Q: The target is large ribosomal subunit protein uL22 from Elusimicrobiota.

Target sequence: MEAKATAKFVRYTPRKVNQVLALIRNKKVEKTLEILSFLPKSTAVLVKKVLKSATANAGKFEDYSGLKVKEAWVGNGPILKRIRAGSKGRSMPIKKRTVHLTIIVTDASTYLRKK

Starting nanobody: DVQLVESGGGVVQPGGSLRLSCVASGYTFELYSYGWYRQAPGKEREKVAHINPLDFTSYADSAKGRFTISRDESKNTVYLQMNSLRPEDTAAYYCRANNKRTGLDYWGQGTLVTVSS

A model of the two together, with the target as the first chain:
Amino acid sequence: MEAKATAKFVRYTPRKVNQVLALIRNKKVEKTLEILSFLPKSTAVLVKKVLKSATANAGKFEDYSGLKVKEAWVGNGPILKRIRAGSKGRSMPIKKRTVHLTIIVTDASTYLRKK
Amino acid sequence: DVQLVESGGGVVQPGGSLRLSCVASGYTFELYSYGWYRQAPGKEREKVAHINPLDFTSYADSAKGRFTISRDESKNTVYLQMNSLRPEDTAAYYCRANNKRTGLDYWGQGTLVTVSS
């Protein structure tokens, strides 16, 4: 089984987030939490929040020991174009970049059972 | 090694409130799951509330709506807020810490809660 969560955030820092994601791919959730505990809090909090949501979507409220991070990536979301519709003005387009952090968790015991 | 010290128990009247504390000493507080258990005289020990490293909580039916488990990583402390206490909540309350990856299990010594007029 797989469970997924995606979070949006306004500030775009894909390099820092991708460095963290590379460390946690294919790691069990327990190991991922350990890795995150040693990282800078701002990035770790974001990643932990999405991991928490993905784990909740898997229905593993009390016992996540059978879950691992299968996939984790940062992607560009929709660019929100705003034009300041004002009196006269205009045409001051404002782009708000959206960045999506996605984490997929899977059942490691199912993975092991197949072998 | 994790050590757990409970406090906050005492005697309280029905309808009252208590907050139990469990101070964990050890190196990685945020990596453990924590639970509150209770054992009344003549009864088996039962889980009351649980919180895991991802802050997912669960409660026994007898505690839902009245009890709230929480934790504070900055103080290495787990709490049980008990509201609307009833005489049947009288028990010794125990804090448990466990790490499911390693199977390690730690229990505190317990704190007594008595609910009576």

A: All structures and binding effects here are computed estimates, untested by experiment.

Q: Numbering sequentially along each chain, does the binder mutant His50Arg/Asp55Glu have better predicted affinity than the start?

A: Yes, better, and it becomes the current lead. Both swaps are in CDR2, where neither His50 nor Arg50 makes a steady contact. Asp55 grazes target Lys52, while the longer Glu55 brushes both Lys48 and Lys52, and binder Leu54 gains packing on target Leu51. Extra reach toward the lysines may help, but the swaps aren't tested separately.

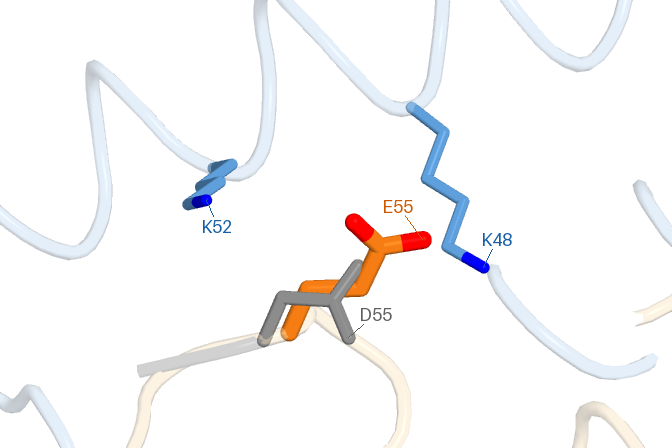
Asp55Glu near target Lys48 and Lys52, with the old side chain gray, the new one orange and target residues blue. Dashes in these pictures mark polar contacts in a single prediction; a bond that most other predictions lack is treated as absent in the text.

Q: Is Glu30Ser/Phe56Tyr predicted to be enhancing, neutral or detrimental?

A: Detrimental. In CDR1, Glu30 rests against target Ser37, which Ser30 hardly reaches. In CDR2, Tyr56 keeps the packing of Phe56 on target Lys52, Thr55, Ala56 and Phe61, and adds hydrogen bonds to Thr55 and the backbone of Lys52 and Ala56. These contacts don't explain the loss, though burying a hydroxyl may cost more than its bonds repay.

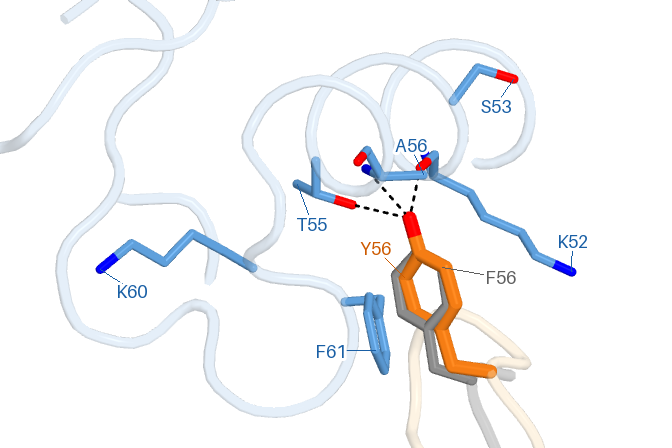
Phe56Tyr among target Lys52, Thr55, Ala56 and Phe61.

Q: Tell me if Leu54Pro/Arg101Ile compromises predicted binding.

A: Yes, severely, and the mutant has no reliable pose. In the current lead, Leu54 nestles among target Leu33, Leu51, Lys52, Thr55 and Tyr64, while Arg101 in CDR3 forms a salt bridge with target Glu34. Proline is shorter and constrains the backbone, and isoleucine has no charge, so either swap could contribute.

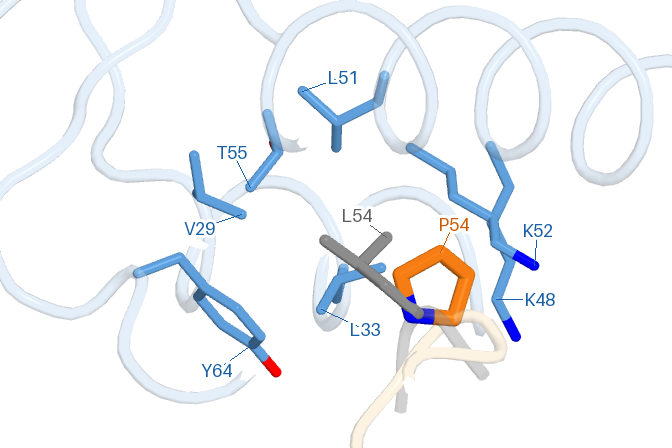
Leu54Pro, overlaid on the current lead's pose, near target Leu33, Leu51 and Tyr64.

Q: Should Glu55Asp/Phe56Asn bind worse than the current lead?

A: Yes, it is expected to bind worse, and its placement is uncertain. Position 55 returns to the shorter acid near the target's lysines. Small, polar asparagine probably can't replace the phenyl ring lying against target Ala56 and Phe61.

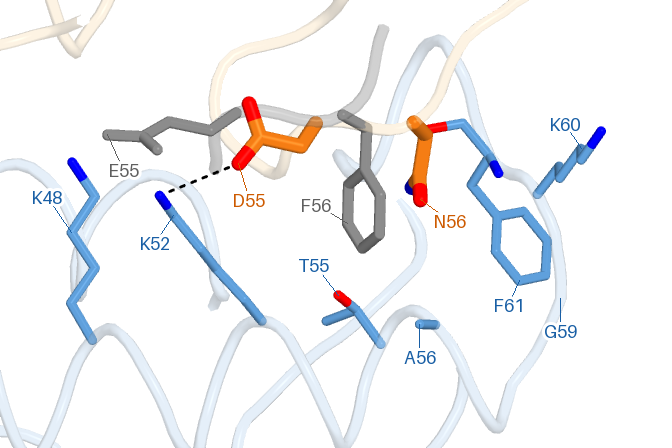
Glu55Asp/Phe56Asn near target Lys48, Lys52, Thr55 and Phe61.

Q: Is the computed effect of Leu31Lys/Asn52Lys on affinity positive, negative or null?

A: Strongly negative, with no dependable pose. Leu31 in CDR1 lies against target Leu33 and Glu34. Asn52 in CDR2 hydrogen-bonds to the backbone of target Phe61 and touches Tyr64. Despite the acids nearby, long, charged lysines may be poor substitutes for this close packing and short polar link.

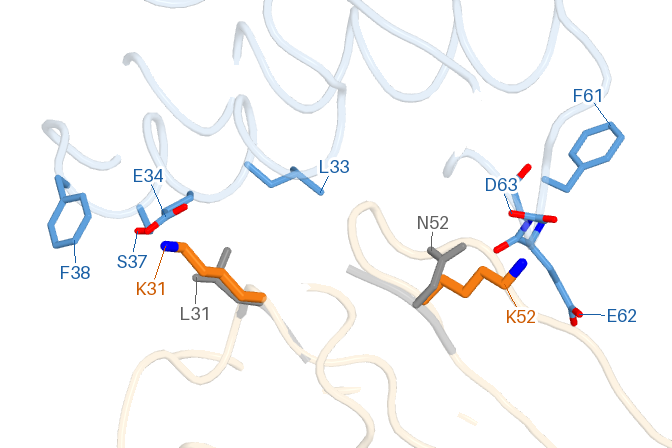
Leu31Lys/Asn52Lys, superimposed on the current lead's pose, near target Leu33, Glu34 and Phe61.

Q: Should Glu30Leu/Leu54Gln be considered a gain-of-binding mutant?

A: No, it is predicted to lose a great deal, and it can't be placed with confidence. Leucine removes the binder's charge beside target Ser37. Glutamine would bring a polar amide among target Leu33, Leu51 and Tyr64, which seems the likelier problem.

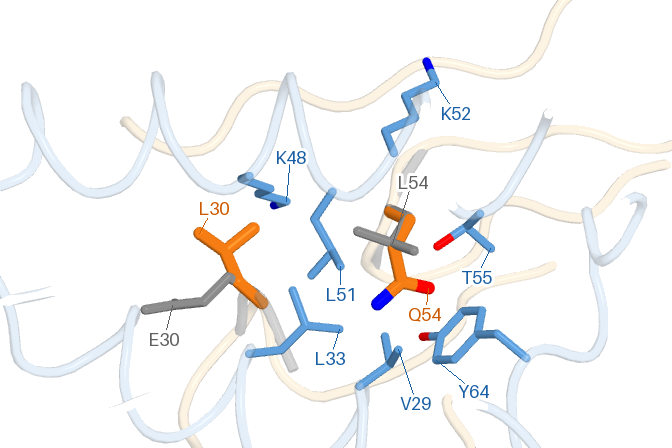
Glu30Leu/Leu54Gln, set on the current lead's pose, with target Leu33, Leu51 and Tyr64.

Q: Does Pro53Phe/Leu54Pro improve on the current lead's modeled affinity?

A: No, it is far poorer, and no clear pose emerges. The backbone of Pro53 hydrogen-bonds to target Lys48. Moving the proline along by one position could reshape CDR2 while also giving up the leucine's packing.

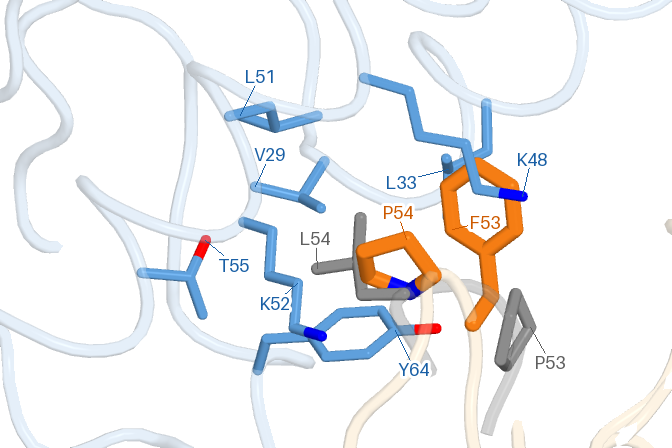
Pro53Phe/Leu54Pro, overlaid on the current lead's pose, near target Leu33, Lys48 and Tyr64.

Q: How would you classify the predicted effect of Glu30Arg/Pro53Leu?

A: Highly detrimental, leaving the pose unresolved. Leu54 is retained here, so keeping it isn't enough. Losing proline may loosen the turn that presents it, and arginine reverses the charge beside target Ser37.

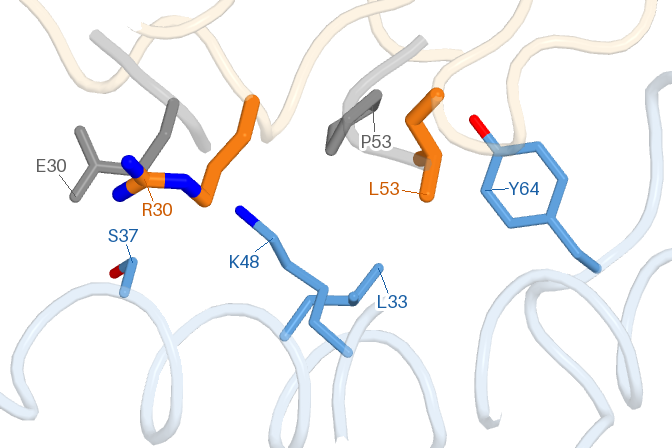
Glu30Arg/Pro53Leu near target Leu33, Ser37 and Lys48.

Q: Does Pro53Val/Leu54Arg/Ser58Ile compromise binding in the model?

A: Yes, heavily, with no trustworthy pose. Besides removing the proline, it puts a positive charge at a largely nonpolar site bordered by target Lys52. Isoleucine also lacks the hydroxyl with which Ser58, in CDR2, bonds to target Glu62.

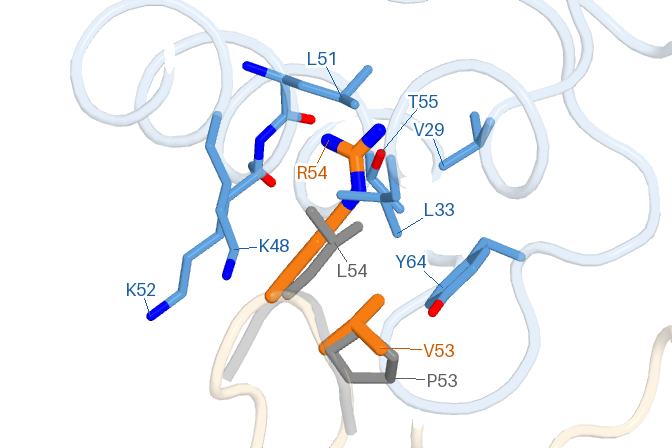
Pro53Val/Leu54Arg, from this mutant superimposed on the current lead's pose, near target Leu33, Lys48 and Lys52.

Q: Would you expect Asn52Asp/Glu55Leu/Phe56Leu to bind worse than the current lead?

A: Yes, much worse by prediction, and its position is unclear. Aspartate lacks the amide donor that Asn52 can offer the backbone of target Phe61, and it adds negative charge near target Glu62. The leucines remove the acid near the target's lysines and the ring against Phe61. Any of these could matter.

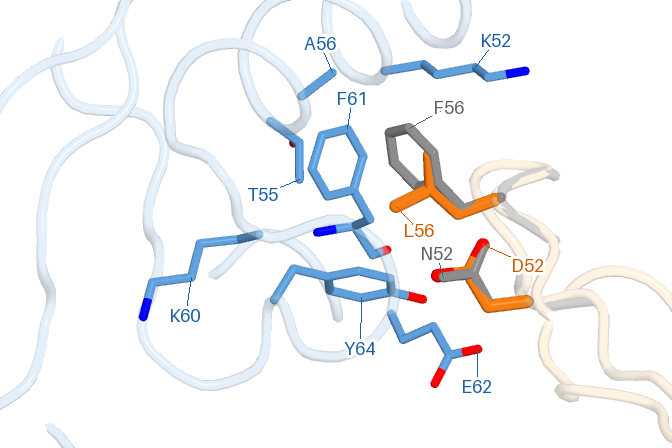
Asn52Asp/Phe56Leu, from this mutant set on the current lead's pose, near target Thr55, Phe61 and Glu62.

Q: Is the predicted effect of Leu31Phe/Asn52Glu/Pro53Asn positive, negative or null?

A: Very negative, without a credible pose. Glutamate may be repelled by target Glu62 and Asp63, and asparagine relaxes the proline's constraint on the loop. With both changes present, the fit of a ring against target Leu33 and Glu34 can't be judged.

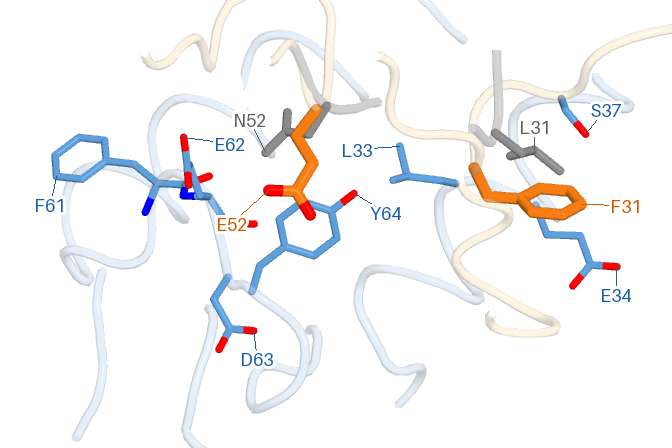
Leu31Phe/Asn52Glu, from this mutant overlaid on the current lead's pose, near target Leu33, Glu34 and Glu62.

Q: Does Leu31Lys/Leu54Val/Glu55Gln count as a gain of binding?

A: No, the model gives a large loss and no settled pose. Valine is hydrophobic but may be too short to reach everything Leu54 touches. Lysine also puts a charge beside target Leu33, and glutamine neutralizes the acid near the target's lysines.

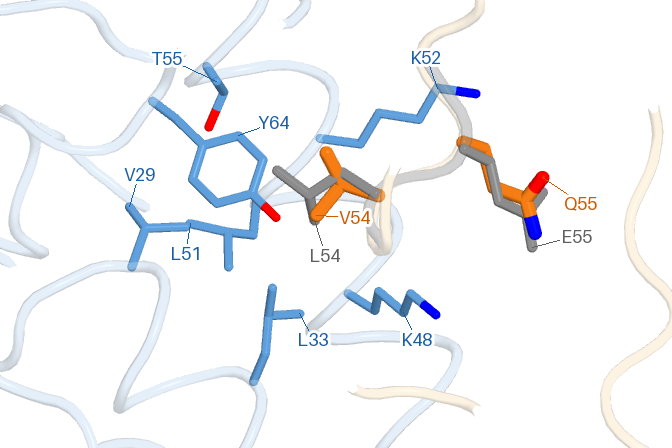
Leu54Val/Glu55Gln, from this mutant set on the current lead's pose, near target Leu33, Lys48, Leu51 and Lys52.

Q: Does Leu31Phe/Asn52Leu/Thr57Ser have better predicted affinity than the current lead?

A: No, much poorer, and it can't be reliably positioned. Thr57 in CDR2 only skims target Glu62, so trimming it seems minor. Leucine is close to asparagine in size, but its side chain can't hydrogen-bond to the backbone of target Phe61. That is a plausible cause, though Phe31 may contribute.

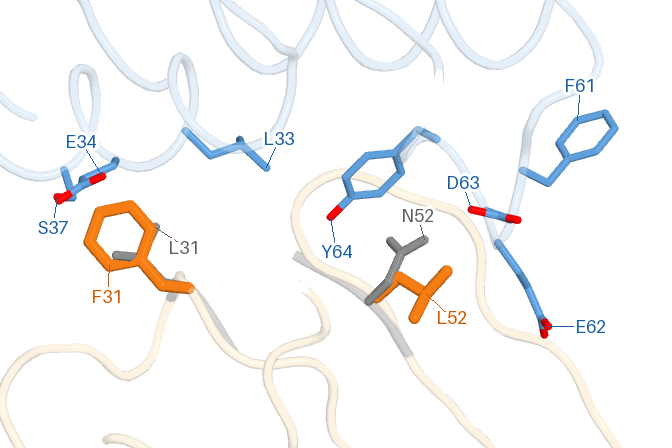
Leu31Phe/Asn52Leu, from this mutant superimposed on the current lead's pose, near target Leu33, Phe61 and Tyr64.

Q: Is Asn99Arg/Arg101Glu enhancing, neutral or detrimental in the model?

A: Enhancing, so it becomes the current lead, with both CDR3 swaps added to Arg50 and Glu55. Asn99 has no steady contact, whereas Arg99 grazes target Glu34. Position 101 gives up its salt bridge to Glu34 and packs on target Glu30, while framework Arg71 comes near the like-charged target Lys48. The contacts don't readily explain the gain, although Arg99 does keep a positive charge near the target's acids.

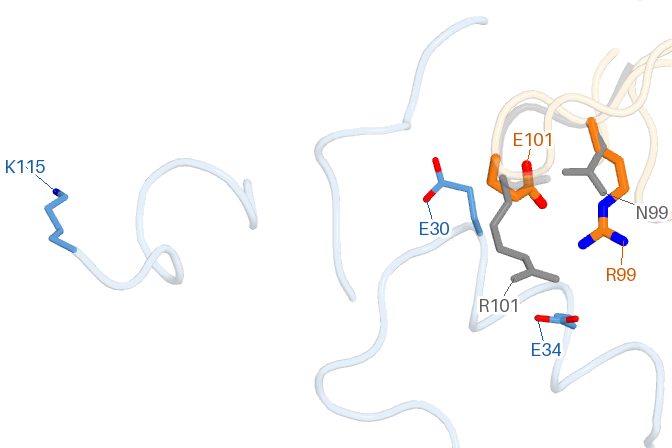
Asn99Arg/Arg101Glu near target Glu30 and Glu34.

Q: Tell me whether Glu30Gln/Leu54Asp/Phe56Met is expected to compromise binding.

A: Yes, greatly, and no convincing pose remains. Glutamine is a mild change beside target Ser37. Aspartate, however, would put a charge where Leu54 meets target Leu33 and Tyr64, and flexible methionine may not match the flat ring of Phe56.

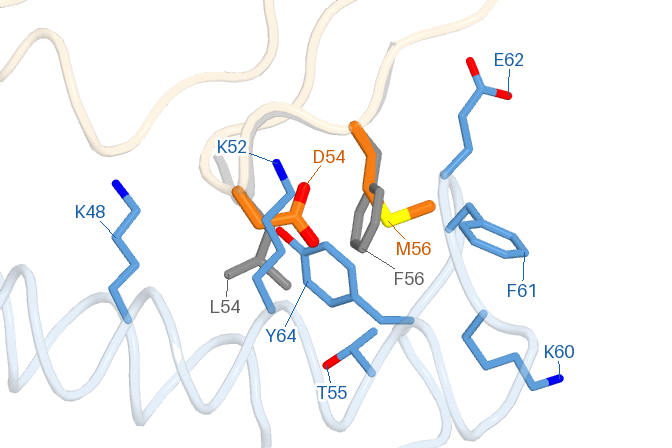
Leu54Asp/Phe56Met, from this mutant overlaid on the current lead's pose, near target Lys52, Phe61 and Tyr64.

Q: Should Leu31Trp/Pro53Leu/Ser58Met bind worse than the current lead?

A: Yes, it is predicted to bind far worse, with an uncertain pose. Leu31 now touches target Leu33, Glu34 and Ser37, and tryptophan could be too bulky there. The mutant also loses the proline in CDR2 and the hydroxyl that bonds to target Glu62, so the cause can't be singled out.

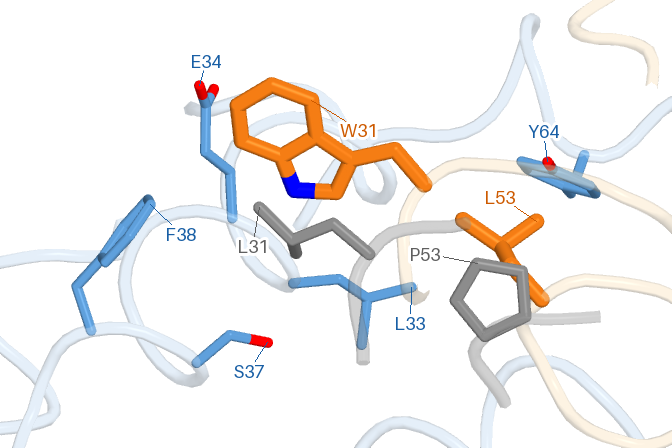
Leu31Trp/Pro53Leu near target Leu33, Glu34, Ser37 and Tyr64.

Q: Is the modeled effect of Glu30Ser/Leu31Tyr/Lys100Gln positive, negative or null?

A: Positive, and it becomes the current lead. Ser30 only brushes target Ser37 and Lys48, and Tyr31 packs on the same residues as Leu31. In CDR3, Lys100 has a salt bridge to target Asp63. Gln100 instead packs on target Tyr64, hydrogen-bonds to the backbone of Glu62, Tyr64 and Ser65, and bonds through its own backbone to target Glu30.

Elsewhere, binder Arg50 gains a salt bridge to Glu62 and Asn52 packs on that residue, while Ser58 loses its hydrogen bond to it. Arg71 moves away from target Lys48. An amide both donates and accepts hydrogen bonds, which may suit this loop, but the credit belongs to the three swaps together.

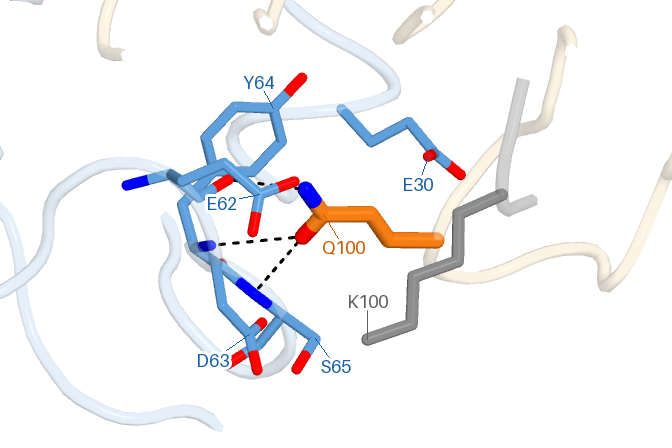
Lys100Gln with target Glu30, Glu62, Asp63, Tyr64 and Ser65.

Q: Which design is best overall?

A: That last one, carrying Glu30Ser/Leu31Tyr/His50Arg/Asp55Glu/Asn99Arg/Lys100Gln/Arg101Glu. It is predicted to bind far better than the start, with moderate confidence in its interface.

Final sequence: DVQLVESGGGVVQPGGSLRLSCVASGYTFSYYSYGWYRQAPGKEREKVARINPLEFTSYADSAKGRFTISRDESKNTVYLQMNSLRPEDTAAYYCRANRQETGLDYWGQGTLVTVSS

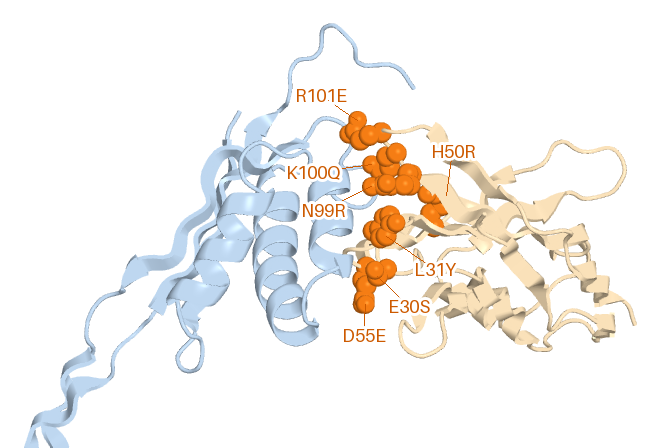
The whole final complex, with the target pale blue, the binder pale orange and side chains that differ from the start as orange spheres.

Q: What does this target want from a binder?

A: The predictions favor a nonpolar center in CDR2. Leu54 packs on target Leu33, Lys52, Thr55 and Tyr64, supported by Pro53 on Leu33 and Tyr64, while Phe56 lies against Ala56 and Phe61. In CDR1, Tyr31 covers target Leu33, Glu34 and Ser37.

Around that center, they favor amides at binder positions 52 and 100, bonding to the backbone of the target loop from Phe61 to Ser65. Complementary charges finish the final model: binder Arg50 pairs with target Glu62, Arg99 with target Glu30 and Glu34, and Glu101 with target Lys28.

The predictions argue against replacing binder Asn52, Pro53, Leu54 or Phe56, especially with charged or polar residues at the last two. Every mutant that changes one of them fares worse, even with added hydrogen bonds, though each also carries other swaps. The predicted gains come from keeping those four and adjusting the residues around them.